Designing a minibinder against a thioredoxin family protein

The target was a thioredoxin family protein from the Microgenomates group.

Target sequence: MTKLTIVHIKDCTCCESVIKISKELEKEMDIELKLQNWDESKDLIEKNKIVSSPAIFINDEFVHAGELSKEELKDLIKKHE

Starting binder sequence: SAASSIRRKLRLIRKIIRRLRRIISSRDSDATISSLRHTRHIAKFAASRILESSSSASEDDAEWLSAVLSSAAKALSNNGISFREVIDDDDDD

All structures and binding outcomes here were computed, and none was measured in the lab.

The first step was F45M, in the binder's second helix, and the predicted binding verdict was unfavorable. Phenylalanine had rested against target W38, K42 and I45, whereas the methionine variant could not be placed reliably on the target. A flat, rigid ring probably suited this patch better than a flexible chain. The starting design remained the running best.

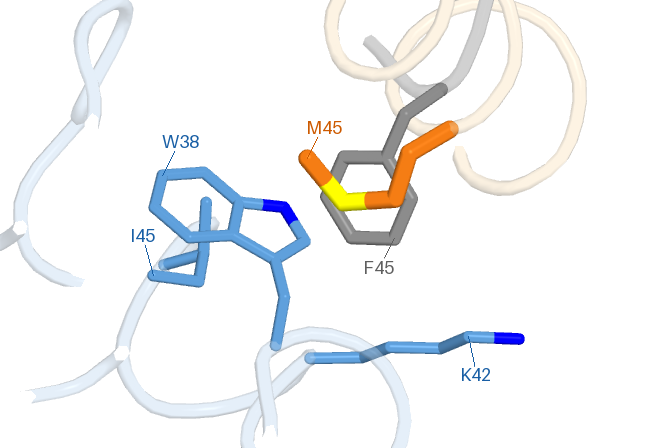
F45M beside target W38, K42 and I45, with the old side chain in gray, the new one in orange and target residues in blue. These views use one predicted model apiece and draw its polar contacts as dashes; the text goes by what most predictions agree on, which may be fewer bonds.

In the modelling, R49Q/A67L appeared to boost binding, and it became the running best. On the second helix, arginine had formed salt bridges with target D43 and E46, while glutamine only grazed target K42 and E46. On the third, leucine kept alanine's contact with target V51 and offered more nonpolar surface. Binder H41 also gained a hydrogen bond to target D39. Neither change could be credited alone, but the arginine's salt bridges were evidently dispensable.

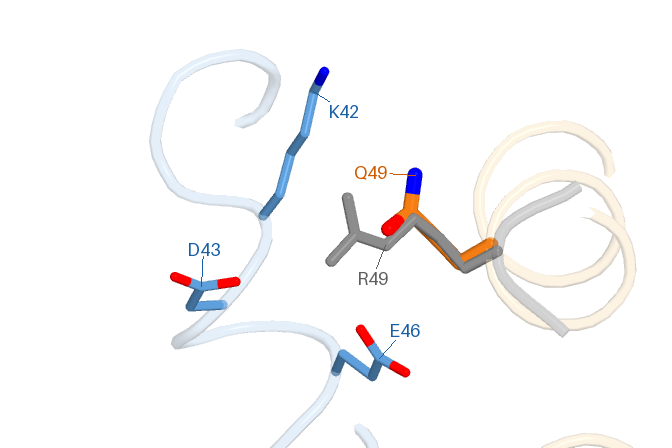
R49Q with target K42, D43 and E46.

F45M/Q49M was a probable impairment, by prediction, and was dropped. It removed the ring lying against target W38, K42 and I45 along with the glutamine near target E46, and no dependable binding arrangement emerged. Since F45M had already hurt by itself, this step said little about methionine at binder position 49.

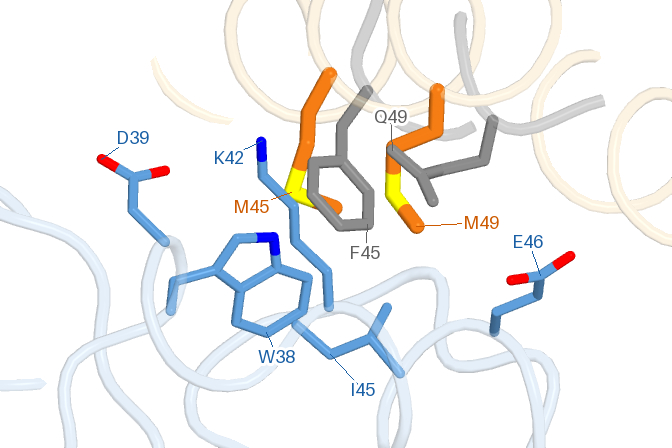
F45M/Q49M with target W38, D39, K42, I45 and E46.

For D60Y/E63Q, in the third helix, the computed verdict was unfavorable, and the pair was discarded. Binder D60 had brushed target K49 and binder E63 had lain against it; afterward, the binder's placement was uncertain. Removing both negative charges beside a lysine may have been costly, though the tyrosine's bulk could also have mattered.

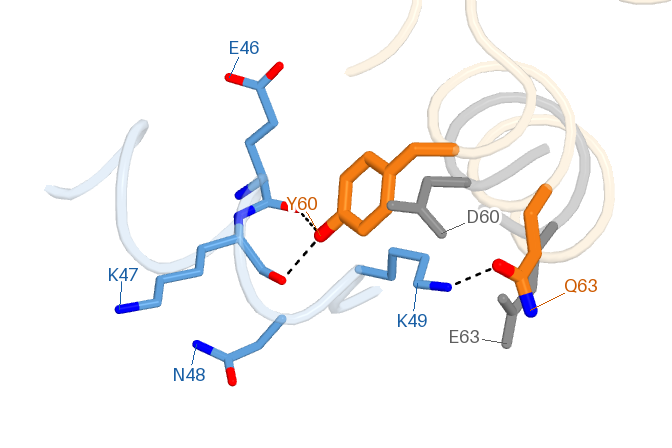
D60Y/E63Q with target E46, K47, N48 and K49.

H41Y, in the second helix, appeared to boost predicted binding and was carried forward. Histidine had offered a hydrogen bond to target D39. Tyrosine kept that bond and added packing against target I9 and W38. Its larger ring and polar tip plausibly suited a spot where nonpolar side chains sit beside an acid.

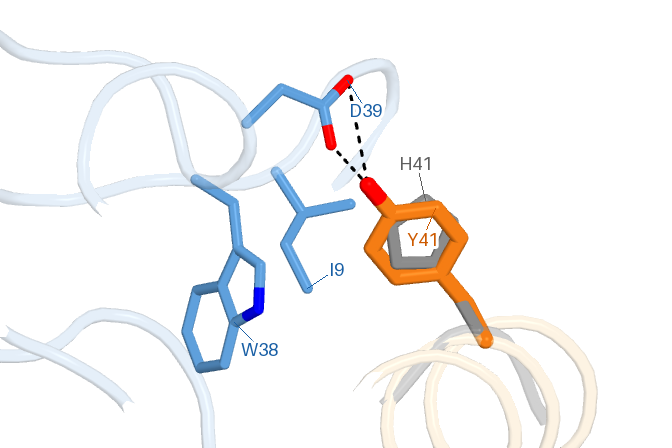
H41Y with target I9, W38 and D39.

Y41P was modelled as a probable impairment, and a large one, so tyrosine stayed. The ring that met target I9, W38 and D39 was gone, and the variant had no reliable position on the target. Proline also lacks the backbone NH that a helix uses for hydrogen bonding, so it may have distorted the second helix too.

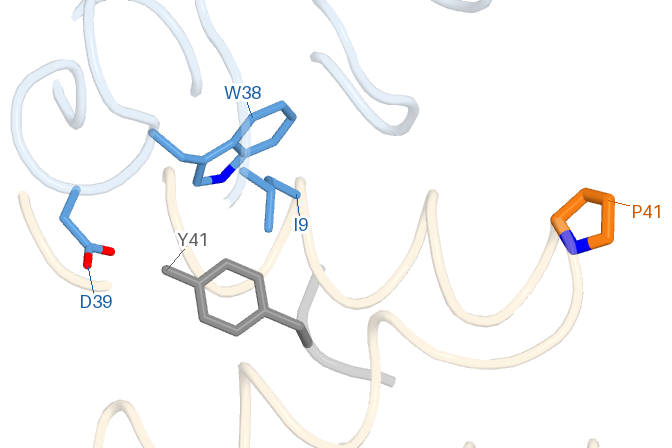
Y41P laid onto the earlier design's pose, with target I9, W38 and D39.

Looking at D61H, in the third helix, the predicted verdict was strongly unfavorable, and the change was dropped. The aspartate had sat close to target E46, a pairing of like charges that might seem worth removing. Yet with histidine, no trustworthy complex was found. The contacts did not explain this result.

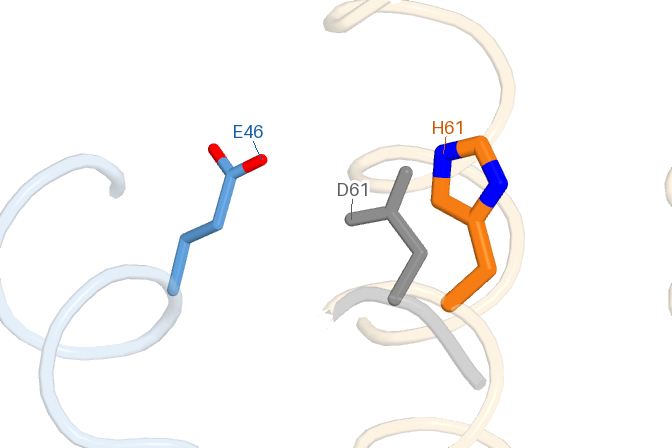
D61H laid onto the earlier design's pose, with target E46.

S53K, in the binder's second helix, appeared to strengthen computed binding and joined the running best. Serine had made no lasting contact, while the long, positively charged lysine formed a salt bridge with target E46. That pairing probably accounted for the gain, which came even though binder L67 lost its contact with target V51 in this model.

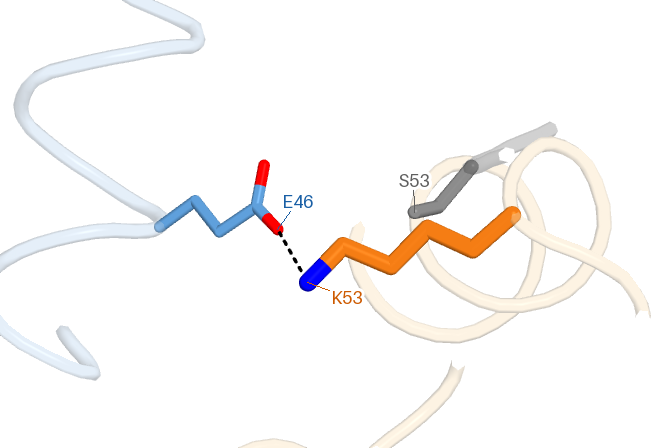
Binder S53K with target E46.

V68L, in the third helix, was predicted to be a probable wash, and valine was retained. Both side chains lay against target V51. The extra carbon found no new partner, suggesting that either modest nonpolar residue could serve here.

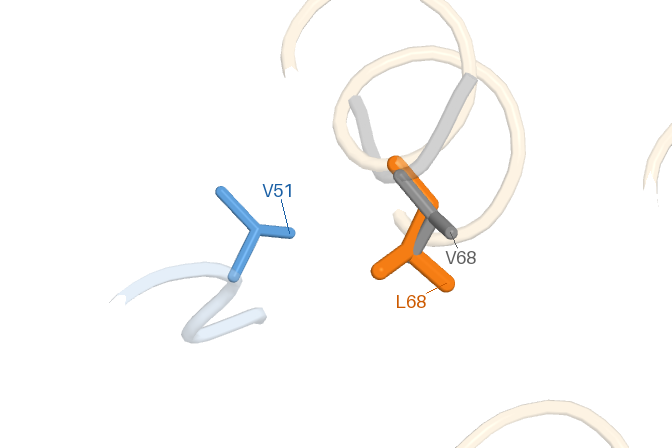
V68L with target V51.

For H38T, in the second helix, the modelled verdict was favorable, and it became the running best. Histidine had packed against target I9 and C12 and hydrogen-bonded to the backbone of target K10 and D11. Threonine only skimmed target I9, C12 and S53, but binder S34 gained hydrogen bonds to the backbone of target D11 and T13. The smaller side chain may have let this end of the helix settle against the target, so that a neighbor benefited.

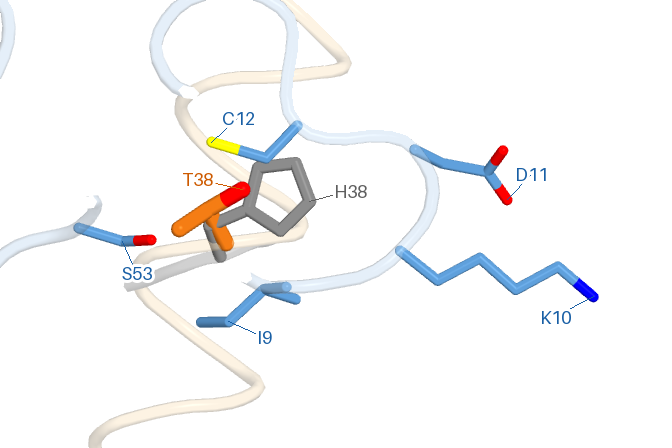
H38T with target I9, K10, D11, C12 and S53.

I16L/I23V/L51A/E85A appeared to boost predicted binding, and all four changes were kept. Binder positions 16 and 23 lay in the first helix, 51 in the second and 85 in the fourth. None touched the target steadily before or after, so contacts offered no explanation. An effect on the binder's own fold was possible, but no single change could be credited.

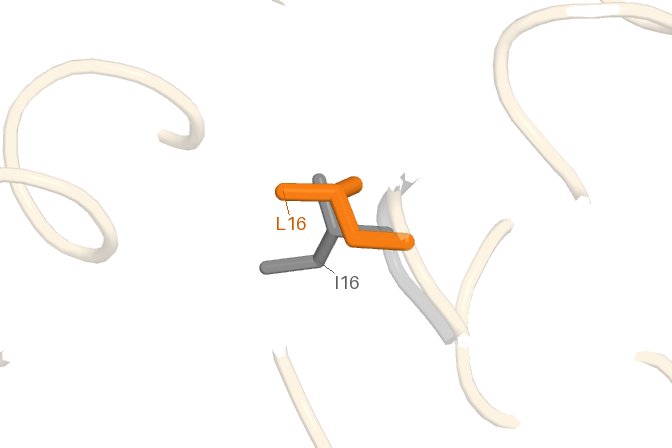
I16L, with no target residue close enough to be drawn.

I42F, in the second helix, was a probable and large impairment in the prediction, and isoleucine stayed. It had nestled among target I9, W38, V51 and S52. Phenylalanine kept the last three and reached target S53, but lost I9. Hydrogen bonds also disappeared between binder S34 and target T13, binder Y41 and target D39, and binder Q49 and target E46. Losses spread along the helix suggested that the ring was too bulky and had shifted it.

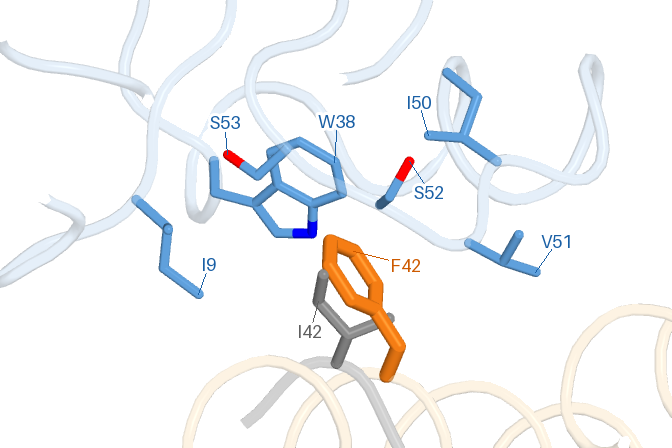
I42F with target I9, W38, I50, V51, S52 and S53.

With D60E/E63R, the computed verdict was neutral, and the running best stood. Binder D60, by then salt-bridged to target K49, became a glutamate that only brushed it. Arginine at 63 gave up the contact E63 had made with that lysine, and binder L67 lost touch with it as well. These contacts with target K49 therefore seemed to contribute little.

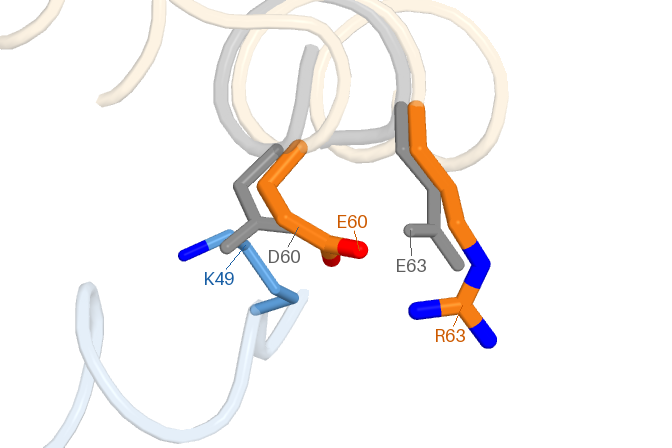
D60E/E63R with target K49.

Y41L/I42V/E63S/W64F appeared to compromise predicted binding severely and was discarded. Leucine at 41 kept target I9 but lost W38 and the hydrogen bond to D39. Valine at 42 held target W38 and V51 but lost I9 and S52, and serine at 63 no longer reached target K49. In the third helix, W64 had lain across target I45, E46 and K49 and hydrogen-bonded to the backbone of I50; phenylalanine, which has no ring NH, met only K49 and V51. Binder T38 gained packing on target C12, but binder D60 and L67 lost contacts. Shrinking several side chains together probably loosened the fit, though the blame could not be divided.

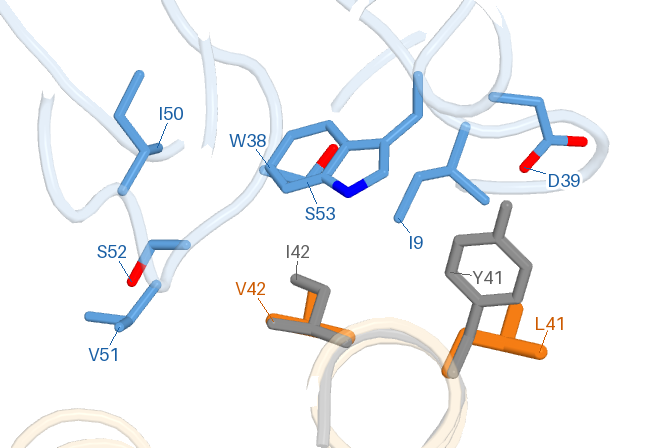
I42V and Y41L with target I9, W38, D39, I50, V51, S52 and S53.

D60F/L67I was computed to be a probable impairment and was not kept. Phenylalanine traded the salt bridge with target K49 for packing along target E46, K47 and K49, while isoleucine touched target K49 and V51 as leucine had. Binder E63 picked up a salt bridge to that lysine, but binder W64 lost its hydrogen bond to the backbone of target I50. As with the earlier tyrosine, a ring at 60 may have fitted poorly among charged residues, although neither was tried alone.

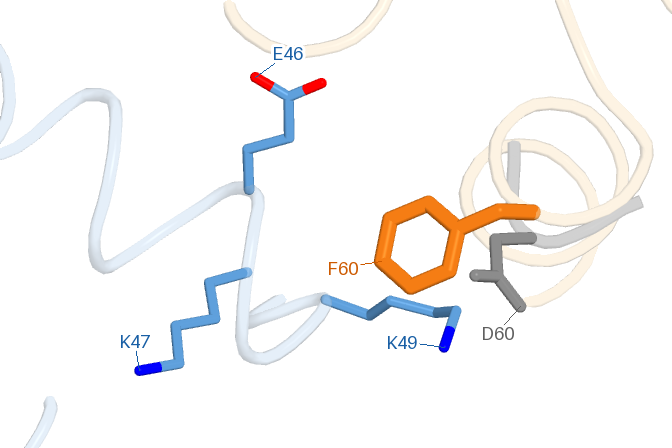
D60F with target E46, K47 and K49.

Looking at Y41A, the predicted verdict was unfavorable, and tyrosine remained. Alanine reached none of tyrosine's partners, target I9, W38 and D39. Because alanine suits helices well, this step pointed to the value of the tyrosine side chain itself. The heavier loss with proline was consistent with added damage to the backbone.

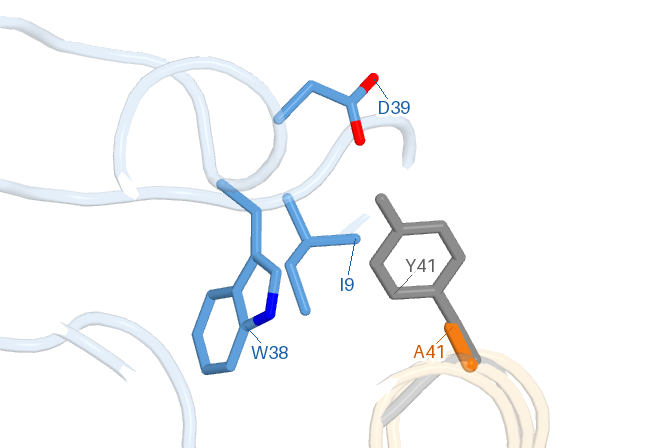
Y41A with target I9, W38 and D39.

N78R, in the third helix, appeared neutral for modelled binding and was not adopted. Neither asparagine nor arginine made a steady contact with the target, so the added charge apparently had no partner there.

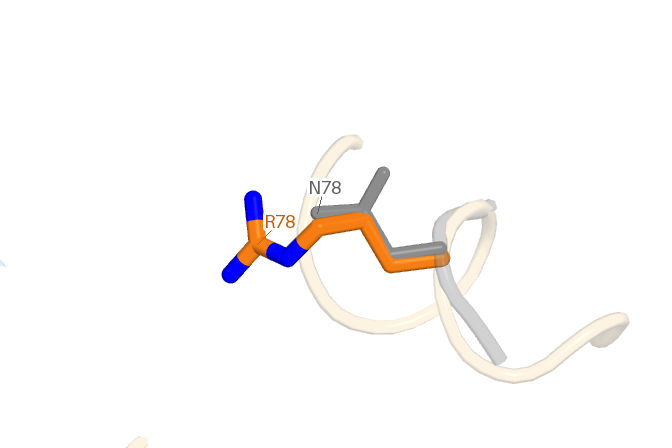
N78R, with no target residue close enough to be drawn.

T38V/W64E/V68M/S71F was predicted to be a probable impairment of large size, and the running best was unchanged. Valine at 38 packed on target I9 and C12, and methionine at 68 kept target V51. Glutamate at 64 formed a salt bridge with target K49 but surrendered tryptophan's contacts with target I45, E46 and the I50 backbone. Phenylalanine at 71 lay against target V51 and S52 but lost serine's hydrogen bond to the V51 backbone. Binder Q49 and K53 also lost their polar links to target E46, as did binder D60 to target K49. Losing the tryptophan was a plausible cause, but was not isolated.

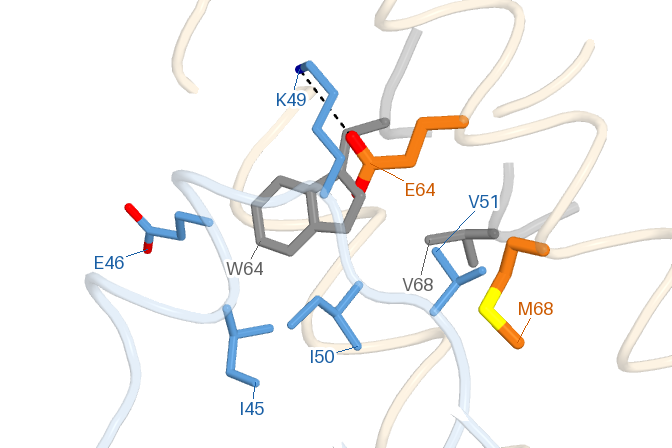
W64E and V68M with target I45, E46, K49, I50 and V51.

The overall best design carried I16L/I23V/H38T/H41Y/R49Q/L51A/S53K/A67L/E85A. It was predicted to bind far better than the start, with a confidently modelled interface.

Final binder sequence: SAASSIRRKLRLIRKLIRRLRRVISSRDSDATISSLRTTRYIAKFAASQIAEKSSSASEDDAEWLSLVLSSAAKALSNNGISFRAVIDDDDDD

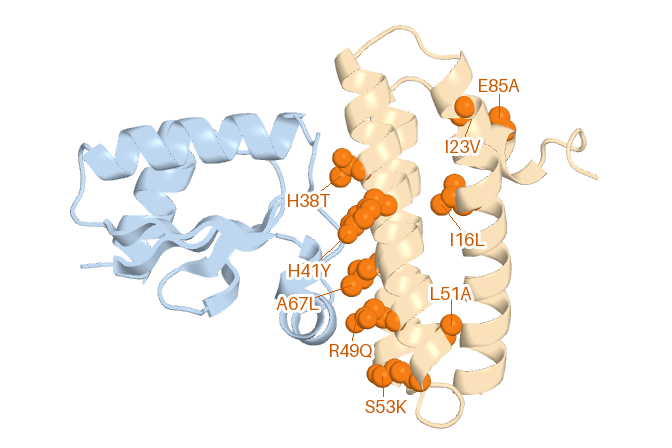
The whole final complex, with the target in pale blue, the binder in pale orange and side chains that differ from the start as orange spheres.

The predictions favored a binder whose second and third helices covered the nonpolar surface around target I9, W38, I45 and V51. On the second helix, that meant tyrosine at 41, able both to pack and to bond with target D39, isoleucine at 42, and an aromatic ring at 45. A small residue at 38 was favored, with binder S34 bonding to target D11 and T13, while binder Q49 and K53 supplied polar partners for target E46. On the third helix, the best design used W64 and S71 to bond with the backbone of target I50 and V51, and modest nonpolar residues at 67 and 68 to cover V51, though only 68 was varied alone. Binder D60 and E63 flanked target K49 but tolerated a joint swap to glutamate and arginine.

The predictions argued against proline or alanine at binder position 41, a bulky ring at 42, methionine at 45 and histidine at 61. Less certainly, because the changes came in groups, they also disfavored aromatic residues at 60 and replacing the tryptophan at 64.